Student: The residue that catches my eye is the first cysteine of the target's Cys-Pro-His-Cys motif. The target is a glutaredoxin domain-containing protein, and the binder is a nanobody, each numbered sequentially along its chain.

Target: MNKTPIVFSMEGCPHCDNLKKQLKERKIDFIEKDVDKKENEVLYESFSKKVDSTYLPAVLIGKKAFIAEKSYKTIDQAVDIIESYLQELSHRENR

Starting binder: EVQLVESGGGVVQPGGSLRLSCVASRIIDDIDDMAWYRQTPGNQRDWLATIIDPTNRKYADSVKGRFTVSRDNAKNTVYLQMNSLRPEDTALYYCRDPRRPYWGQGTLVTVSS

This is the structural model for those sequences.
């Protein structure tokens, strides 16, 4: 039941920065996982193998992944579908 | 999968200049952004510069005004022009597609008299 988005990112990644900025503007809390830090290595390797993609940024919400070129083409699109998905999950929990 | 190879490192005196190259294994017009990093022993890699397009380049404060990142799509190459080099610029330099979490071997720059 963890609805908090996990954002896989790295320093110096403009797409990553844009995603984080837009999530903050919409008041969406998230956990950032820098893929270059040792503590995130195993998690990101497992994730990237499962989704068959190493593109950043990548977002994981529960079991649902949002991946560049597979789930969205622009960051604006990514944020829209992430927000919609979170709203969908919220409605399921309140039924 | 795009592989990136750094080159152009060497030994230079303080105040000198050096141009590093980052060559992509595939045609780079498919590559969105490119970024440069450096690492000294015992430290994390530090971001230096990112080029998104010829009009959109970003730099870390420590290198602004001394380093310039550029791209030559015809050669599938991104460059880091380093001017006014200082001993503290001594490091292993890496280029990276910021959308892909891979590190190459790097190219060593040593600034010493």
């Amino acid at each position: 039941m963890n609805k908090t988005p996990i954002v896989f990112s790295m320093e110096g990644c403009p797409h990553c920065d844009n995603l984080k900025k837009q999530l903050k503007e919409r008041k969406i809390d998230f956990i950032e996982k820098d893929v270059d830090k040792k503590e995130n290595e195993v998690l990101y390797e497992s994730f990237s193998k499962k989704v068959d993609s190493t593109y950043l940024p990548a977002v994981l919400i529960g079991k649902k992944a949002f991946i560049a070129e597979k789930s969205y083409k622009t960051i604006d699109q990514a944020v829209d579908i992430i927000e919609s998905y979170l709203q969908e999950l919220s409605h399921r929990e309140n039924r | 999968e795009v592989q990136l190879v750094e080159s152009g490192g060497g030994v230079v005196q303080p105040g000198g200049s050096l141009r590093l190259s980052c060559v992509a294994s595939r045609i780079i017009d498919d590559i969105d952004d490119m970024a440069w990093y450096r690492q000294t022993p015992g430290n994390q890699r530090d971001w230096l510069a990112t080029i998104i397009d010829p009009t959109n380049r970003k730099y870390a404060d420590s290198v602004k005004g001394r380093f310039t990142v550029s791209r030559d799509n015809a050669k599938n190459t991104v460059y880091l022009q380093m001017n006014s080099l200082r001993p503290e610029d001594t490091a292993l330099y890496y280029c990276r597609d910021p959308r892909r979490p891979y590190w190459g071997q790097g190219t060593l720059v040593t600034v010493s008299s």

Tutor: That is the target's Cys13. Every structure and outcome here is computed, and nothing is measured. The starting binder, our first incumbent, has no reliable pose, so we cannot say what its residues touch.

Student: Would P98Y+R99I, both in CDR3, leave binding unaffected?

Tutor: No, predicted binding drops. These hydrophobic replacements yield no convincing complex.

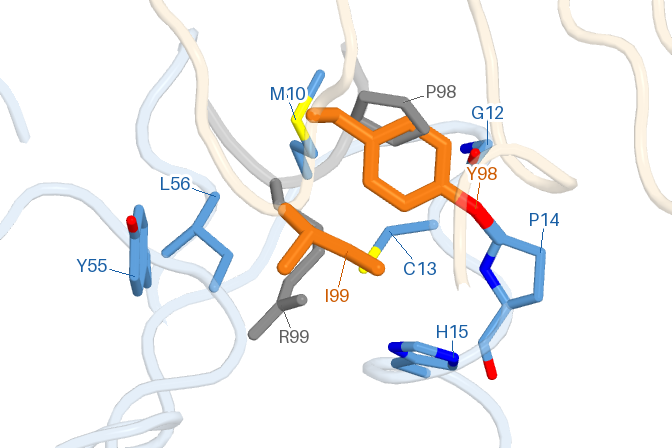
P98Y+R99I near target Cys13, His15 and Leu56, with old side chains gray, new ones orange and target residues blue. In every panel, a dashed line is a polar contact in that particular model; the text goes by what most predictions agree on, which may be fewer bonds.

Student: Would T50L+R99I, which reaches into CDR2, bind weaker or stronger?

Tutor: Weaker, by prediction. Trading two polar side chains for greasy ones leaves the placement uncertain.

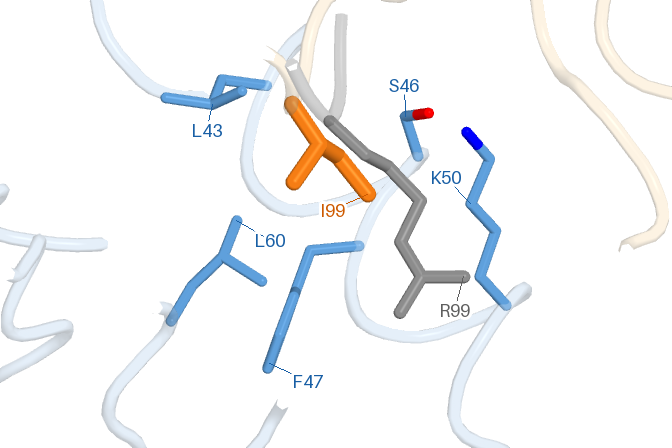
R99I near target Leu43, Phe47 and Lys50, with the old binder overlaid on the new pose.

Student: Is D33G+R99L worth it? Asp33 is in CDR1.

Tutor: Probably not; binding is predicted to fall. Two charges go, and no dependable contacts emerge.

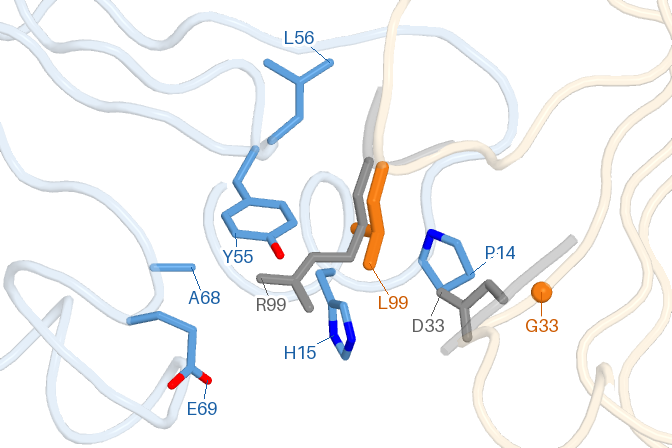
D33G+R99L near target Pro14, His15 and Glu69.

Student: Pick the word for T50R+R96N, in CDR2 and CDR3: stronger or weaker?

Tutor: Weaker, as modelled. Moving a positive charge between loops does not settle the pose.

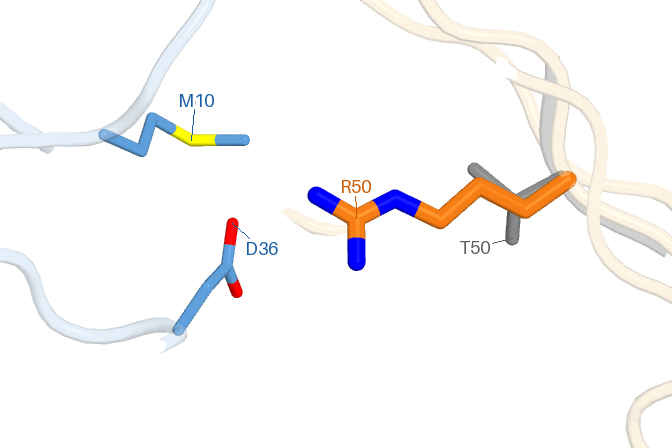
T50R near target Met10 and Asp36, with the old binder overlaid on the new pose.

Student: Does D33E+R99K hold on more tightly?

Tutor: Seemingly not; its predicted grip stays similar. Both charges are conserved, the pose remains unclear, and we keep the starting binder.

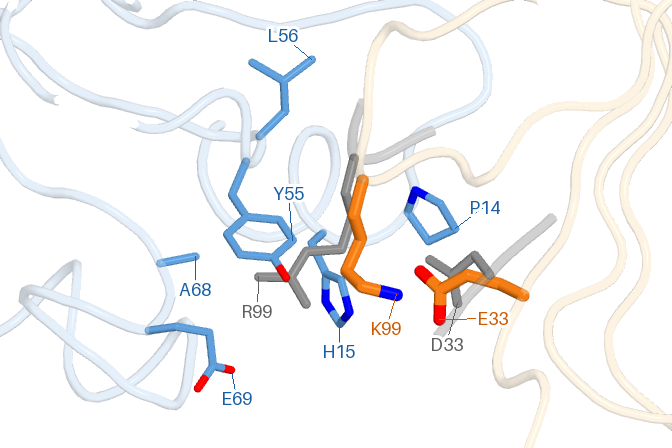
D33E+R99K near target Pro14, His15 and Glu69.

Student: Where does I28L+R99G, in CDR1 and CDR3, land relative to the incumbent?

Tutor: Below it, in the predictions. Glycine may loosen CDR3, but without a trustworthy pose that is a guess.

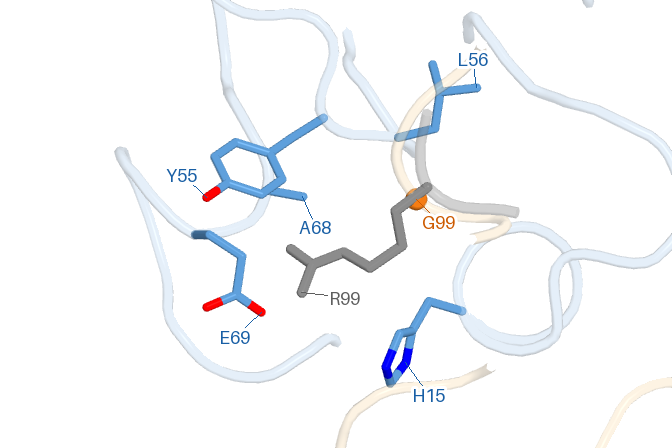
R99G near target His15, Leu56 and Glu69.

Student: Would R100S+P101V, further along CDR3, leave binding unaffected?

Tutor: No, it is expected to drop. Again there is no firm pose to explain why.

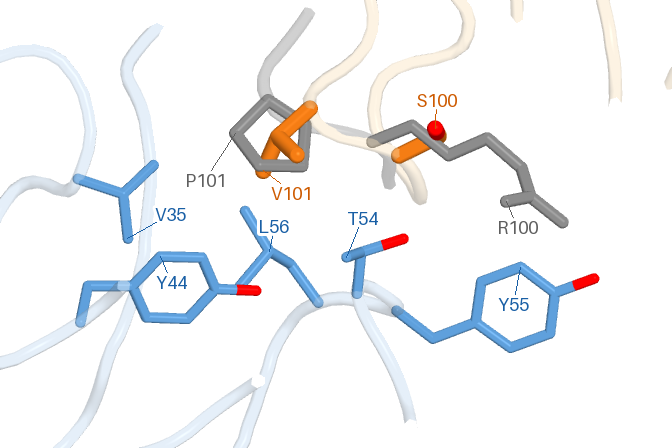
R100S+P101V near target Tyr44, Thr54 and Tyr55.

Student: D33P+P98T adds a proline to CDR1 and removes one from CDR3. Weaker or stronger?

Tutor: Much stronger, by prediction, and it becomes the incumbent. A credible pose appears, with Pro33 against target Pro14 and His15, and Thr98 against target Met10 and Cys13. Proline may stiffen CDR1 and offer a ring for packing, while threonine restores a backbone NH to CDR3. We cannot divide the credit.

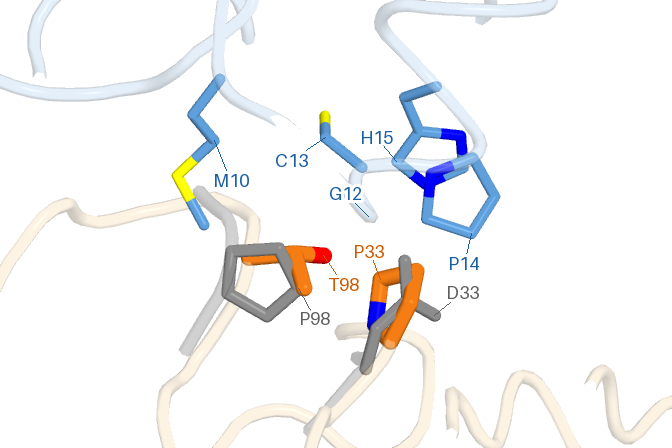
D33P+P98T near target Met10, Cys13, Pro14 and His15.

Student: Is D97F+R99N worth it? Asp97 grazes target Met10. Arg99 rests on target His15, shares a backbone hydrogen bond with its Leu56 and forms a salt bridge with its Glu69.

Tutor: Probably not; predicted binding falls. Phe97 still only brushes Met10, though Thr98 gains target Gly12. Asn99 keeps the backbone bond but loses His15 and the salt bridge, plausibly because it is short and neutral.

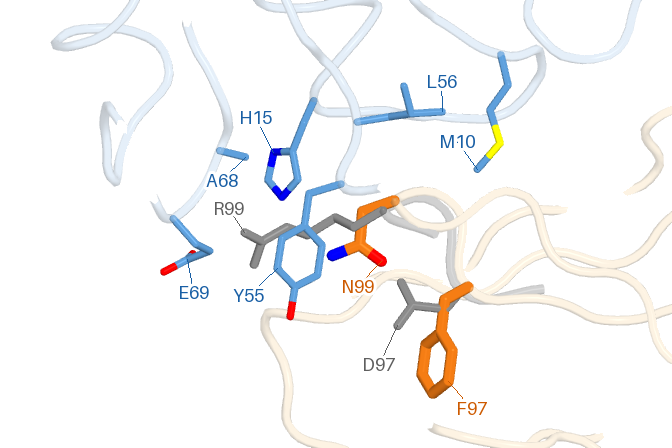
D97F+R99N near target Met10, His15 and Glu69.

Student: Stronger or weaker for I52V+R100T? Ile52, in CDR2, lies against target Pro14, and Arg100 both leans on and hydrogen-bonds to target Tyr55.

Tutor: Stronger, as computed, so both changes carry forward. Val52 keeps Pro14, and Thr100 keeps the packing on Tyr55 without the hydrogen bond. Thr98 leaves target Met10, and Pro101 leaves target Val35. These losses do not explain a gain; perhaps the smaller side chains simply fit more easily.

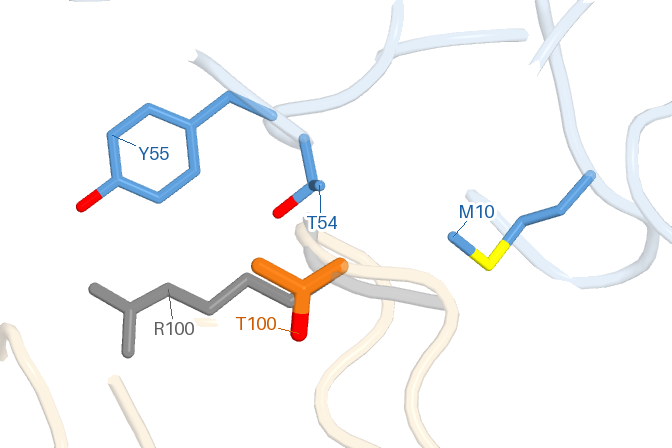
R100T near target Met10, Thr54 and Tyr55.

Student: Does T98V+R99E hold on more tightly? Thr98 touches target Cys13, and Arg99 bonds to target Leu56 and Glu69.

Tutor: Seemingly not; its predicted grip loosens sharply, and the pose becomes unreliable. Glu99 would face Glu69 with like charge, a likely penalty, though losing the threonine hydroxyl could also matter.

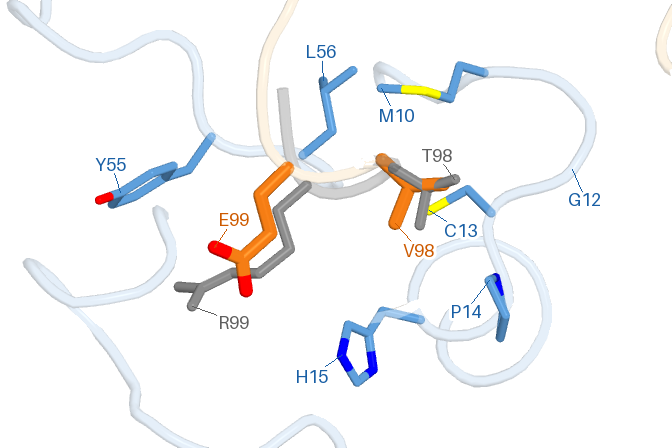
T98V+R99E near target Cys13, His15 and Leu56, overlaid on the earlier pose.

Student: Where does A35N+P101W land? Ala35, in CDR1, skims target Gly12, and Pro101 nestles against target Tyr44, Thr54 and Leu56.

Tutor: Below the incumbent, by prediction. Asn35 packs against Gly12 and bonds to its backbone. Trp101 bonds to the target's Val35 backbone and spreads over that residue, Glu41, Tyr44, Glu45 and Thr54. But binder Thr50 loses its bond to Gly12, Thr100 leaves target Tyr55, and the backbone bond with Leu56 passes from Arg99 to Thr98. Added bulk seems to displace existing contacts.

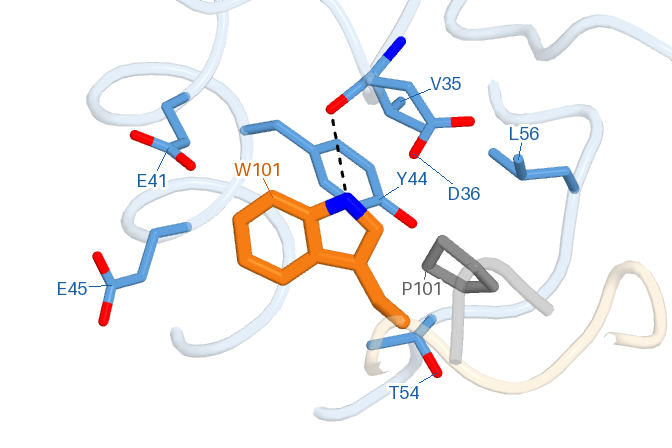
P101W near target Val35, Glu41, Tyr44 and Glu45.

Student: Would T98D+T100S leave binding unaffected? Those threonines sit on target Cys13 and Tyr55, respectively.

Tutor: No, predicted binding drops steeply. Both replacements make only glancing contacts, and Arg99 loses its backbone bond with target Leu56, though it picks up Tyr55. Aspartate may be costly to bury by the cysteine, and serine lacks threonine's methyl for packing.

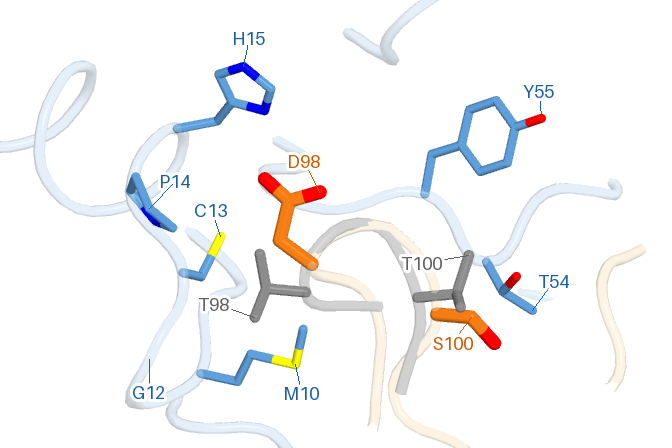
T98D+T100S near target Cys13, Thr54 and Tyr55.

Student: V52F+R99F replaces the valine on target Pro14 and the arginine paired with target Glu69. Weaker or stronger?

Tutor: Far weaker, as modelled, with no dependable pose. One ring may crowd Pro14, and the other cannot form a salt bridge.

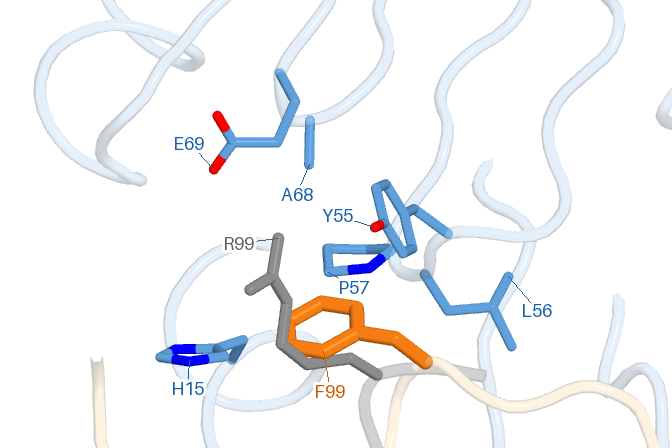
R99F near target His15, Tyr55 and Glu69, overlaid on the earlier pose.

Student: Is R96Y+P101A worth it? Arg96 lies along target Met10 and forms a salt bridge with its Asp36, while Pro101 covers its Tyr44, Thr54 and Leu56.

Tutor: Probably not; a large fall is predicted, and the pose is lost. Tyrosine gives up the charge pair, and alanine probably underfills the patch.

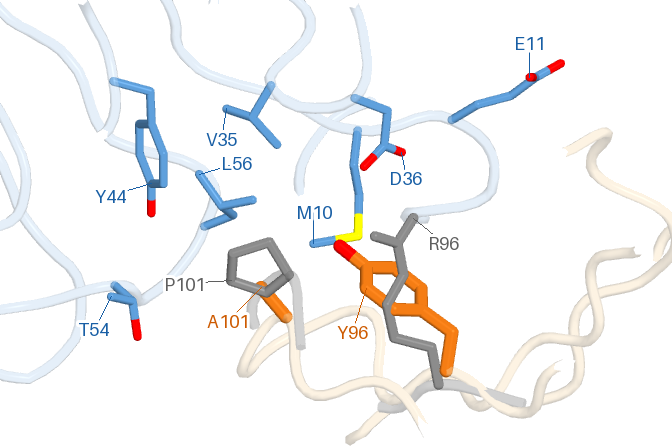
R96Y+P101A near target Met10, Asp36 and Tyr44, overlaid on the earlier pose.

Student: Stronger or weaker for I31S+P101I? Ile31, in CDR1, has no lasting contact, and Pro101 sits on that same patch.

Tutor: Stronger, by prediction, making this the incumbent. Ser31 just brushes target His15, and Ile101 keeps all three of proline's partners. Thr100 trades its packing on target Tyr55 for hydrogen bonds to the backbone and side chain of target Thr54. Isoleucine may fill the patch while letting the loop adjust, though serine could contribute too.

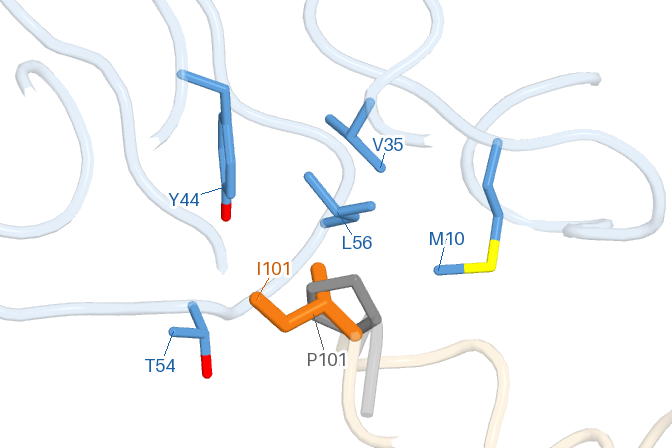
P101I near target Tyr44, Thr54 and Leu56.

Student: Does T50I+R96Y hold on more tightly? Thr50 bonds to the target's Gly12 backbone and touches its Pro14, and Arg96 engages its Met10 and Asp36.

Tutor: Seemingly not; the modelled grip is far looser, with no settled pose. Isoleucine has no hydroxyl and tyrosine no charge, so two polar anchors presumably go together.

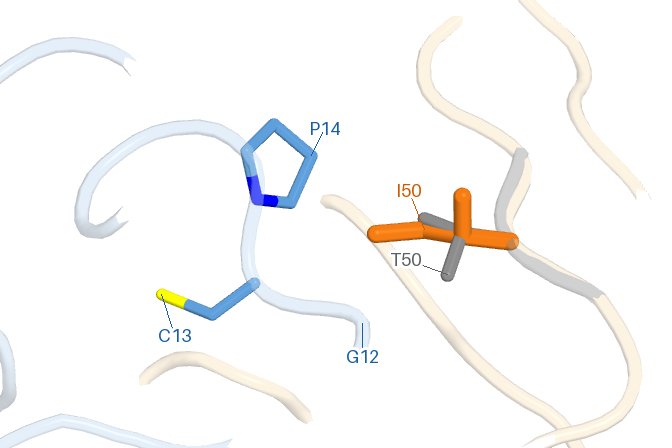
T50I near target Gly12, Cys13 and Pro14, overlaid on the earlier pose.

Student: Where does R99Q+Y102S land? Arg99 bonds to target Leu56 and Glu69, and Tyr102 rests on target Thr54.

Tutor: Far below the incumbent, as computed. Gln99 bonds to target Thr54 and Tyr55 instead, and Ser102 makes no lasting contact. Thr100 loses both bonds to Thr54, and Ile101 leaves Leu56. The loop seems to slip without the salt bridge and the aromatic support.

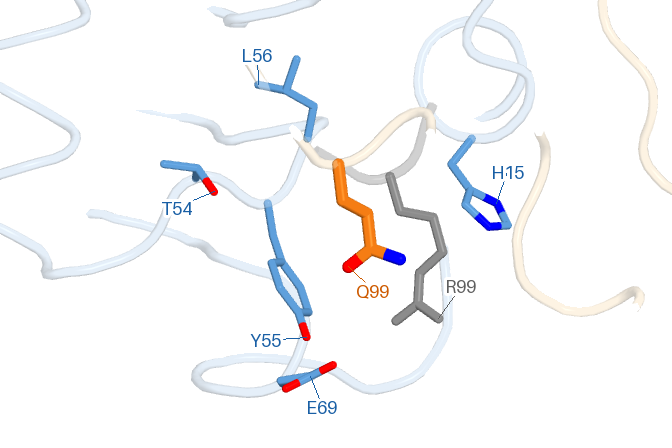
R99Q near target Thr54, Tyr55 and Glu69.

Student: Would R96Y+T98V leave binding unaffected? The old residues meet target Met10, Asp36 and Cys13.

Tutor: No, predicted binding drops greatly, and no reliable pose remains. Every design containing either change fares badly, which suggests that the charge and the hydroxyl matter, but neither change appears alone.

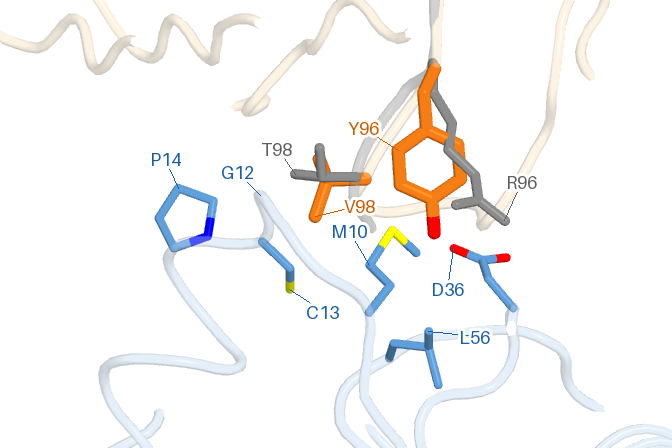
R96Y+T98V near target Met10, Cys13 and Asp36, overlaid on the earlier pose.

Student: Which design comes out best overall?

Tutor: The one carrying I31S+D33P+I52V+P98T+R100T+P101I. It has a confident modelled interface and is predicted to bind far better than the start.

Final binder: EVQLVESGGGVVQPGGSLRLSCVASRIIDDSDPMAWYRQTPGNQRDWLATIVDPTNRKYADSVKGRFTVSRDNAKNTVYLQMNSLRPEDTALYYCRDTRTIYWGQGTLVTVSS

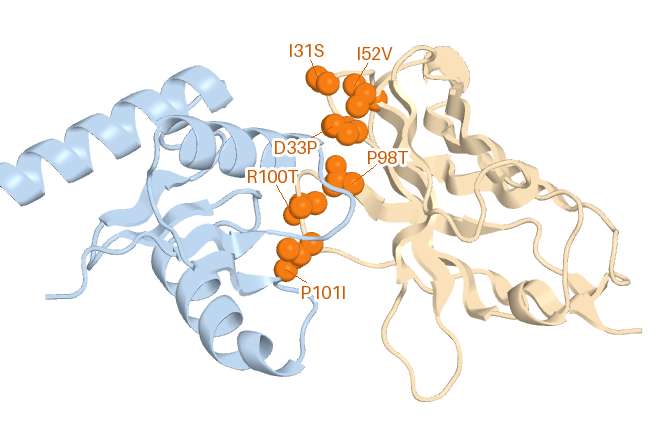
The final complex, with the target pale blue, the binder pale orange and side chains that differ from the start as orange spheres.

Student: So what does this target want from a binder?

Tutor: The predictions favor compact side chains around its cysteine motif: Pro33 and Val52 against target Pro14, Thr98 against target Cys13, and Thr50 bonding to the target's Gly12 backbone. Framework Tyr37 bonds to the target's Glu11 backbone, and Trp47 covers its Glu11 and Gly12.

They also favor two positive charges in CDR3: Arg96 for target Asp36, and Arg99 for target Glu69, with a backbone bond to its Leu56. Beyond these, a small hydrogen-bonding Thr100 and an aromatic Tyr102 meet target Thr54, while a medium-sized hydrophobic Ile101 covers target Tyr44, Thr54 and Leu56.

Because changes come in pairs, individual preferences remain inferences. Still, the predictions argue against removing either arginine, placing acids at binder positions 98 or 99, stripping the hydroxyls from 50 or 98, or putting large rings at 52 or 101.